Q: What is the target, and where does the binder sit on it?

A: The target is Enhancer of rudimentary homolog. The site spans two helical stretches and the loops beside them, and the binder is a nanobody.

Q: Here is the target sequence: MSHTILLVQPTKRPEGRTYADYESVNECMEGVCKMYEEHLKRMNPNSPSITYDISQLFDFVDDLADLSCLVYRADTQTYQPYNKDWIKEKIYVLLRRQAQQAGK

And the starting nanobody: EVQLVESGGGLVQAGGSLRLSCAASGRLSRFSEVGWFRQAPGKERTFVARIDWYLGETYYADSVKGRFTISRDNAKNTVYLQMNSLKPEDTAIYYCAAEKYIIGAPNLDYWGQGTQVTVSS

Here is the predicted structure of the unmutated complex.
């Protein structure tokens, strides 16, 4: 369990920078997915449910000007920075694991 | 829609080698697991090998470890199964299969038509 700070820059304009914090890496990755899901809700407000594949999520992440996170390391009492590619890999692993646990 | 087409099967003597190819069309190329299953006459289909397309991680059934190698070619949208040191018990129809992860709905599974591999003693 590692406190995780997500850093988001949606466009090239720095005034749009924001952050969110989470109690774990997995909750942070779920937070990124939720960010995309809120985007889909805005684009499709009349849809009764949200469905997507990982490629759609990753295209959305790639379109962000920047995405990174800071993961707390209890052994050093410091935060380790991770970039967009690391975040995408962690999201992929999380979603694959969830699909396997659901019995496929 | 994704279509999978296998090729490279045939007749080979024990100890020989074959390379199977699975060409994929459509949306498979980024975020799917692609693999090989086989079915011997009168038996159930069993797992052989798979590769995670995004991460490149590979997995093998114990019966083929060290003899078979799965790989991919991103430019050709193709997955390969290199089969070395073939044994008569490797005789089967080999199927390419892919699984595409969908959030909010069941995953999509795709299967090829199969290619026959026959290993003579």
């Amino acid at each position: 369990m590692s406190h995780t700070i997500l850093l988001v820059q949606p466009t090239k304009r720095p005034e749009g920078r924001t952050y969110a914090d989470y109690e774990s890496v997995n909750e942070c990755m779920e937070g990124v997915c939720k960010m995309y899901e809120e985007h889909l809700k805005r684009m499709n407000p009349n849809s009764p449910s949200i469905t997507y594949d990982i490629s759609q999520l990753f295209d959305f992440v790639d379109d962000l000007a920047d995405l990174s996170c800071l993961v707390y390391r209890a052994d050093t009492q410091t935060y380790q920075p991770y970039n967009k590619d690391w975040i995408k890999e962690k999201i992929y692993v999380l979603l694959r694991r969830q699909a396997q646990q659901a019995g496929k | 829609e994704v279509q999978l087409v296998e090729s490279g099967g045939g007749l080979v003597q024990a100890g020989g080698s074959l390379r199977l190819s699975c060409a994929a069309s459509g949306r498979l190329s980024r975020f799917s697991e692609v693999g090989w299953f086989r079915q011997a006459p009168g038996k159930e289909r069993t797992f052989v090998a798979r590769i995670d397309w995004y991460l490149g991680e590979t997995y093998y059934a114990d019966s083929v470890k060290g003899r078979f190698t799965i790989s991919r070619d991103n430019a050709k949208n193709t997955v390969y199964l290199q089969m070395n040191s073939l044994k008569p018990e490797d005789t089967a129809i080999y199927y390419c299969a892919a699984e595409k992860y969908i959030i909010g709905a069941p995953n999509l599974d795709y299967w090829g038509q199969g290619t026959q591999v026959t290993v003579s003693s």

How should I read the answers?

A: Every structure and binding outcome here is predicted, not measured. Residues are numbered sequentially along each chain, without an antibody numbering scheme. Each variant is compared with the incumbent, the best design so far.

Q: The binder's Ile103, in CDR3, makes a backbone hydrogen bond with target Tyr52 and packs against Tyr52, Asp53 and Leu95. With histidine in place of Ile103, does the binder hold on as well as before?

A: No, it is predicted to hold on less well. No reliable pose emerges, so the new contacts are unknown. A polar ring may suit this largely hydrophobic spot poorly.

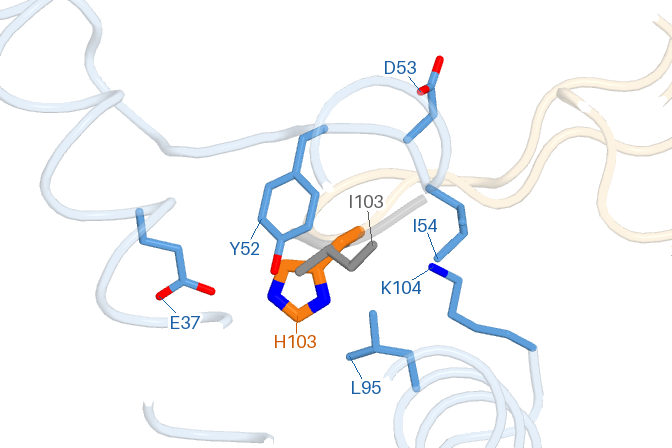
Histidine in place of binder Ile103 near target Tyr52, Asp53 and Leu95, with the old side chain gray, the new one orange and target residues blue. These views use one predicted model apiece and draw its polar contacts as dashes; only those that persist from model to model count as bonds in the text.

Q: Asn107, in CDR3, only grazes target Ala99 and Lys104. Is isoleucine in place of Asn107 a gain in affinity?

A: No, predicted affinity is about unchanged. Isoleucine packs against target Ala99, but binder Lys100 loses its salt bridge to target Asp53, among other shifts. Gains and losses may cancel.

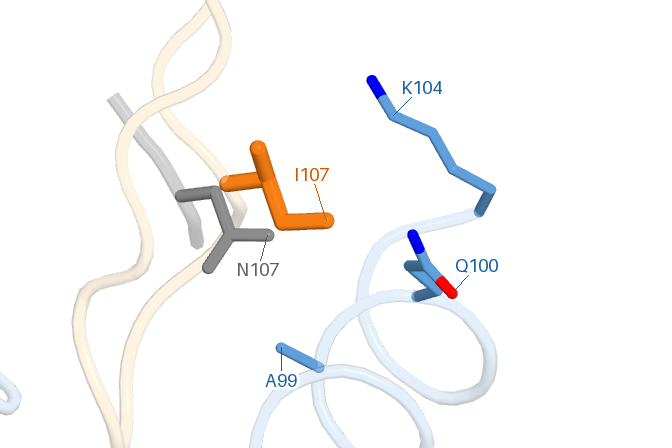
Isoleucine in place of binder Asn107, beside target Ala99, Gln100 and Lys104.

Q: Arg30, in CDR1, rests against target Ser55 and forms a salt bridge with Asp59. What is the verdict on isoleucine in place of Arg30?

A: Very favourable: predicted binding rises sharply, and this becomes the incumbent. Isoleucine hardly reaches target Ser55, but the pose shifts. Binder Arg27 takes over the bridge to target Asp59, and binder Tyr54 gains packing on target Ile54 while leaving Glu89. Target Arg96 trades its bridges with binder Asp52 and Glu57 for a hydrogen bond with binder Ser32. The benefit probably comes from this reseating.

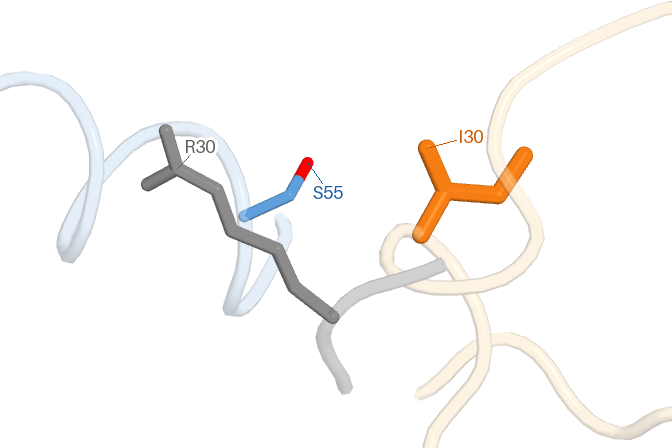
Isoleucine in place of binder Arg30 near target Ser55, with the old binder laid onto the new pose.

Q: The binder's Tyr54, in CDR2, packs against target Ile54, Phe58 and Tyr92. What does serine in place of Tyr54 do?

A: It severely impairs predicted binding, and the complex has no dependable pose. Serine is probably too small and polar to cover the hydrophobic patch the ring occupied.

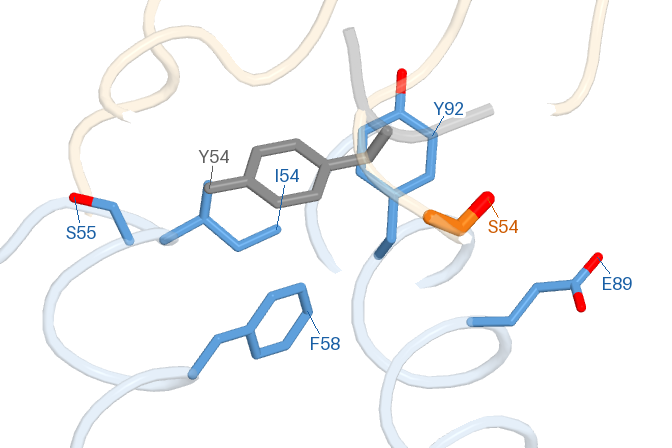
Serine in place of binder Tyr54, with target Ile54, Phe58 and Tyr92.

Q: Arg27, in CDR1, pairs with target Asp59. Does glycine in place of Arg27 outperform the incumbent?

A: No, it is predicted to do far worse. Glycine makes no lasting contact, and target Arg96 returns to its original partners, binder Asp52 and Glu57. This suggests the bridge to target Asp59 anchors the shifted pose, though glycine may also loosen the loop.

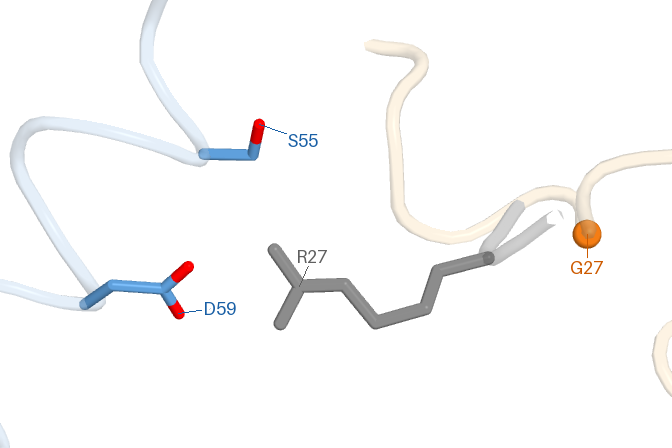
Glycine in place of binder Arg27, near target Ser55 and Asp59.

Q: Tyr101, in CDR3, touches target Ile54, Leu95, Arg96, Ala99 and Lys104, and hydrogen bonds to the Leu95 backbone. Is phenylalanine in place of Tyr101 predicted to strengthen or weaken binding?

A: To strengthen it, giving a new incumbent. The bond to target Leu95 and the Lys104 contact go, as does binder Lys100's bridge to target Asp53. In return, the residue gains packing on target Tyr92 and a backbone hydrogen bond with Ile54. Without its hydroxyl, the ring seems to settle better among nonpolar neighbours.

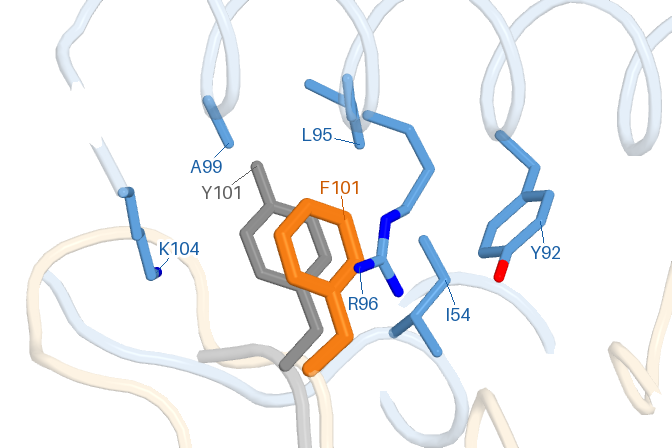
Phenylalanine in place of binder Tyr101, among target Ile54, Tyr92, Leu95, Arg96 and Ala99.

Q: Ser32, in CDR1, packs against target Tyr92 and hydrogen bonds to Arg96. With alanine in place of Ser32, is the grip as good?

A: Yes, about as good in the prediction, so the incumbent stays. Alanine keeps the packing and drops the hydrogen bond, which apparently contributes little.

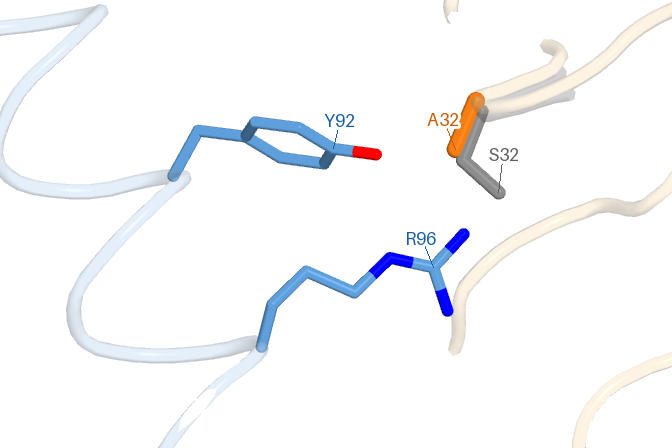
Alanine in place of binder Ser32, beside target Tyr92 and Arg96.

Q: The backbone of Ile102, in CDR3, hydrogen bonds to target Lys104. Does leucine in place of Ile102 raise affinity?

A: No, computed affinity stays about level. Leucine keeps that bond and packs against target Thr51 and Asp53, but binder Phe101 loses its bond with target Ile54 and its packing on Tyr92. The exchange looks roughly even.

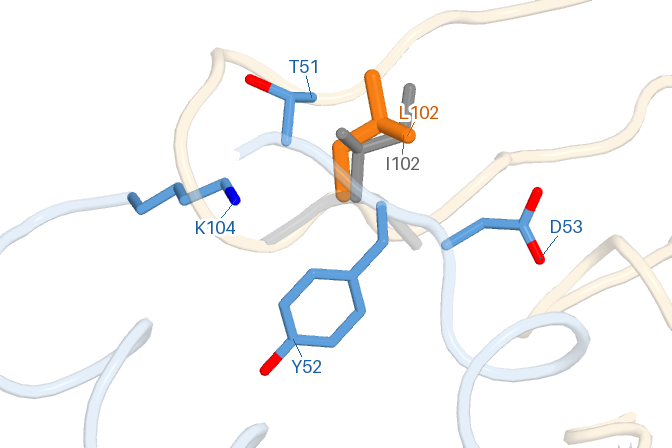
Leucine in place of binder Ile102, near target Thr51, Asp53 and Lys104.

Q: Leu55, in CDR2, lies against target Glu89, Tyr92 and Val93. How would you judge histidine in place of Leu55?

A: Unfavourable; predicted binding goes down. Histidine touches and hydrogen bonds to target Glu89 but leaves Tyr92 and Val93, and binder Asp52 loses its hydrogen bond to target Tyr92. The new polar contact seems a poor substitute for hydrophobic packing.

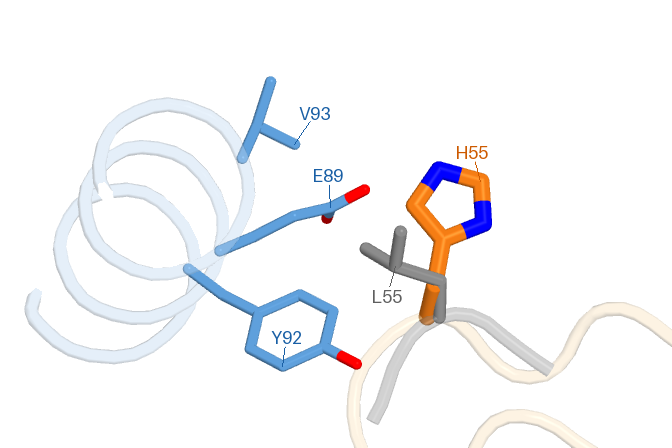
Histidine in place of binder Leu55, with target Glu89, Tyr92 and Val93.

Q: Neither Trp53 nor Thr58, in the binder's CDR2, touches the target consistently. Explain the effect of isoleucine in place of Trp53 together with leucine in place of Thr58.

A: The pair enhances predicted binding and is carried forward. Neither new residue makes steady contact either. Binder Glu33 gains a salt bridge to target Arg96, while binder Ser32 loses its bond to that arginine and binder Lys100 leaves target Asp53. The effect may be indirect, through loop shape, and cannot be assigned to either change alone.

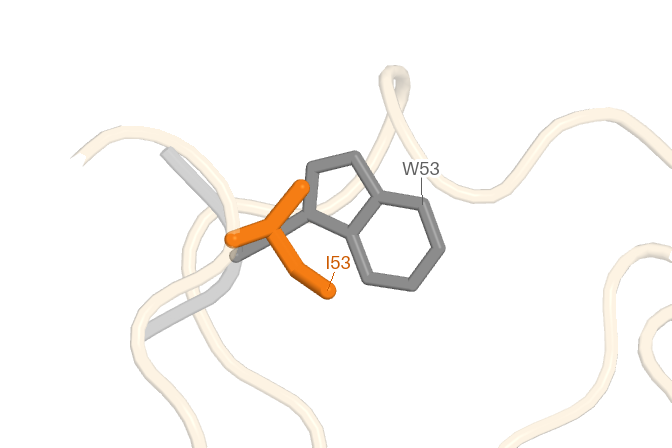
Isoleucine in place of binder Trp53, with no target residue close enough to draw.

Q: The binder's Gly104, in CDR3, just brushes target Ile50 and Thr51. Is it fair to say asparagine in place of Gly104 beats the incumbent?

A: No, the two are predicted to be on par. Asparagine hydrogen bonds to the backbone of target Ile50, while binder Ile103 loses contact with target Ile54. A bond at this edge may be worth little, since water competes for it.

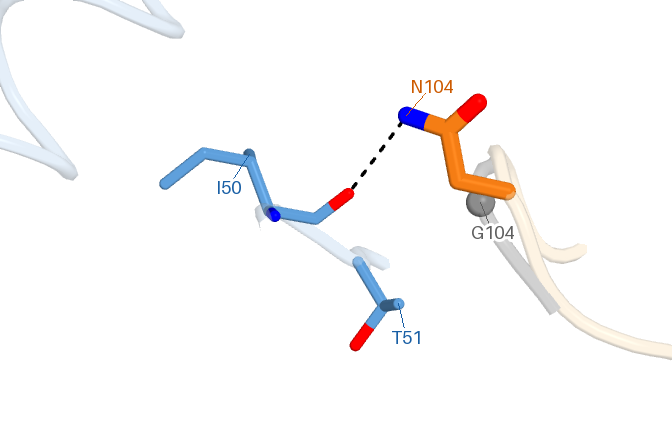
Asparagine in place of binder Gly104, near target Ile50 and Thr51.

Q: Ile103 now packs against target Tyr52, Ile54 and Leu95, still with its backbone bond to Tyr52. Does leucine in place of Ile103 strengthen or weaken binding?

A: Neither; predicted binding is about the same. Leucine keeps all these contacts, as suits a side chain of similar size and character.

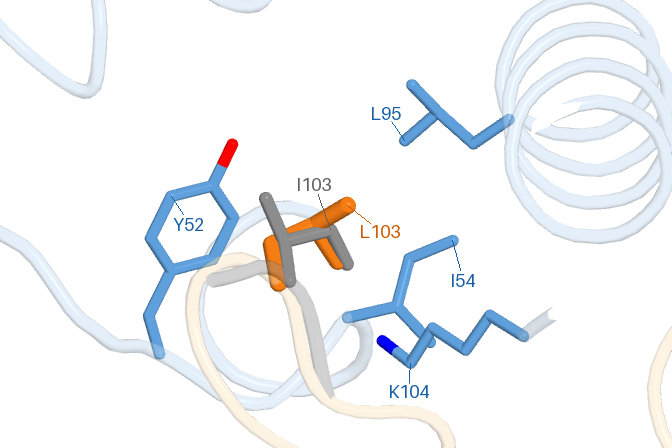
Leucine in place of binder Ile103, against target Tyr52, Ile54 and Leu95.

Q: Back at the binder's Gly104, lightly touching target Ile50 and Thr51, does aspartate in place of Gly104 hold on as well?

A: Yes, it is predicted to hold about as well. Aspartate also only skims those residues, probably leaving its charge in solvent. Extra packing elsewhere, on target Asp53 and Lys104, brings no clear benefit.

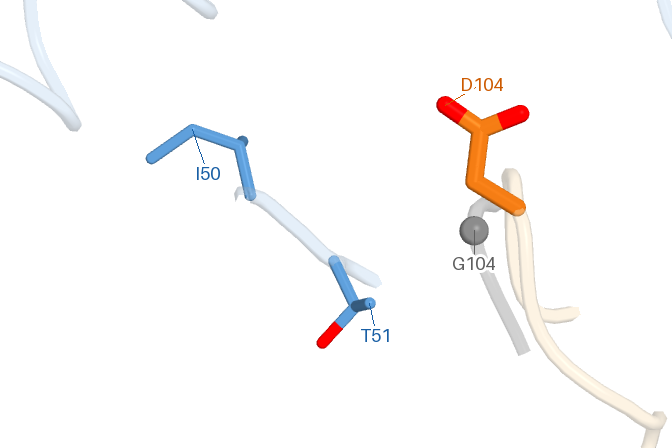
Aspartate in place of binder Gly104, beside target Ile50 and Thr51.

Q: Ser29, in CDR1, scarcely meets target Ser55, and the backbone of Ala105, in CDR3, hydrogen bonds to target Lys104. Do leucine in place of Ser29 and tyrosine in place of Ala105 together improve affinity?

A: No, they reduce predicted affinity. Leucine remains marginal, while tyrosine keeps the backbone bond and packs against target Thr51. However, binder Phe101 loses packing on target Ile54 and Tyr92, and binder Glu33 loses its bridge to target Arg96. The added bulk may disturb the central contacts, but neither change can be singled out.

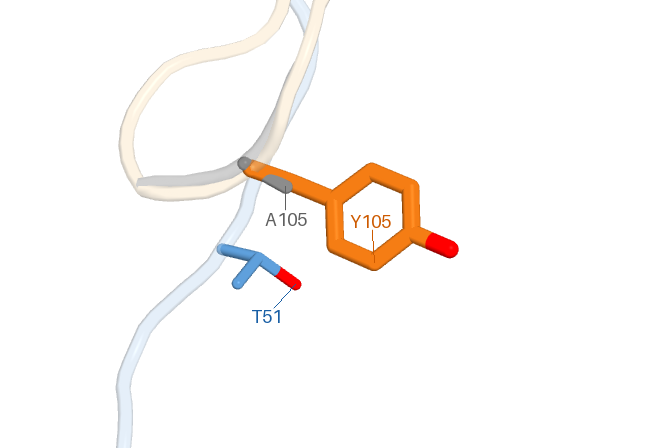
Tyrosine in place of binder Ala105, next to target Thr51.

Q: What is the verdict on glycine in place of Ala105, whose backbone bonds to target Lys104?

A: Neutral; predicted binding is flat. The bond survives, since it needs no side chain, and binder Ile102 gains packing on target Tyr52. The methyl group seems dispensable.

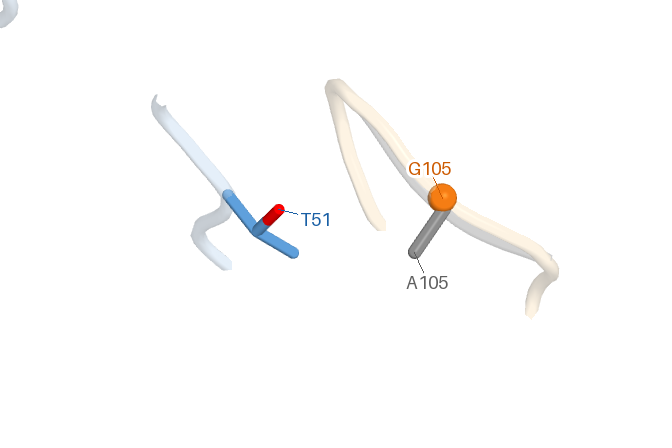
Glycine in place of binder Ala105, near target Thr51.

Q: What does valine in place of Ile103 do, given that isoleucine contacts target Tyr52, Ile54 and Leu95?

A: It leaves predicted binding about unchanged. Valine keeps the backbone bond and packing with target Tyr52 but no longer reaches Ile54 or Leu95. Binder Glu33's bridge and binder Phe101's contact with target Tyr92 also go. The contacts don't explain why this costs so little.

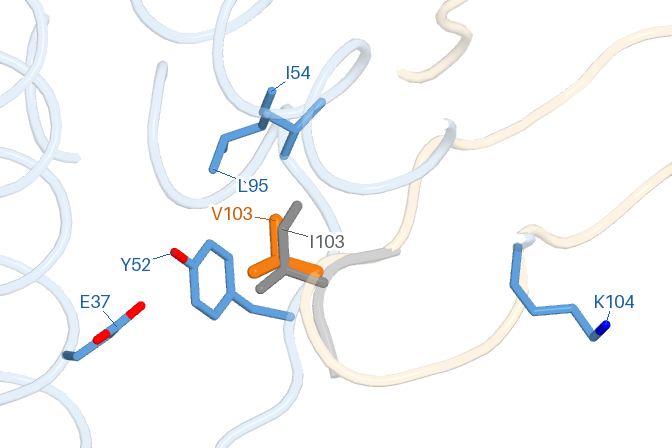
Valine in place of binder Ile103, with target Tyr52, Ile54 and Leu95.

Q: Phe101 packs against target Ile54, Tyr92, Leu95, Arg96 and Ala99, with a backbone bond to Ile54. Does tyrosine in place of Phe101 outperform the incumbent?

A: No, it falls far behind in the prediction. Tyrosine regains the bond to target Leu95's backbone and the Lys104 contact, but loses Ile54, Tyr92 and Arg96. As in the earlier comparison, the hydroxyl seems to draw the ring away from its better seat.

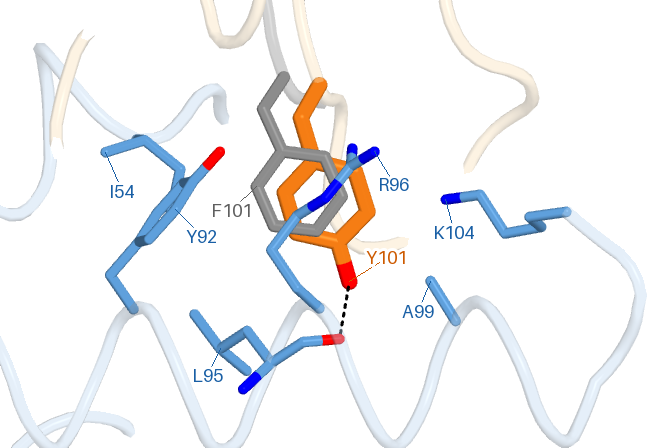
Tyrosine in place of binder Phe101, among target Ile54, Tyr92, Leu95, Ala99 and Lys104.

Q: Which design is best overall?

A: The one with isoleucine in place of Arg30 and Trp53, leucine in place of Thr58 and phenylalanine in place of Tyr101. It is predicted to bind far better than the start, with a confidently modelled interface.

Its sequence is: EVQLVESGGGLVQAGGSLRLSCAASGRLSIFSEVGWFRQAPGKERTFVARIDIYLGELYYADSVKGRFTISRDNAKNTVYLQMNSLKPEDTAIYYCAAEKFIIGAPNLDYWGQGTQVTVSS

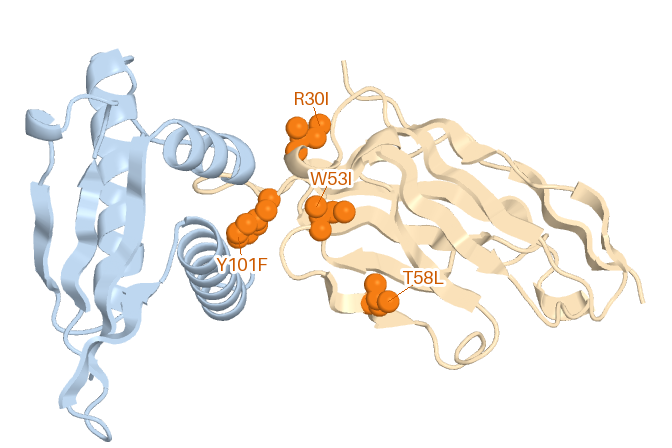
The final complex, with the target pale blue, the binder pale orange and side chains that differ from the start as orange spheres.

Q: What does this target want from a binder?

A: The predictions favor hydrophobic cover on its helices: an aromatic ring at binder position 54 against target Ile54, Phe58 and Tyr92, leucine at binder 55 against target Tyr92 and Val93, and phenylalanine at binder 101 between target Ile54 and Leu95. Binder 103 suits isoleucine, leucine or valine, with its backbone bonded to target Tyr52.

Around that core, they favor binder Arg27 pairing with target Asp59, and isoleucine over arginine at binder 30. Binder Glu33 and Glu99 meet target Arg96, though neither is tested directly, and Ile53 and Leu58 of the binder are supported only as a pair. Binder positions 32, 102, 104 and 107 tolerate the changes tried, without gain.

On the binder, the predictions argue against serine at 54, glycine at 27, histidine at 55 or 103, tyrosine at 101, and leucine at 29 combined with tyrosine at 105. Above all, they disfavor giving up core hydrophobic packing for a polar contact.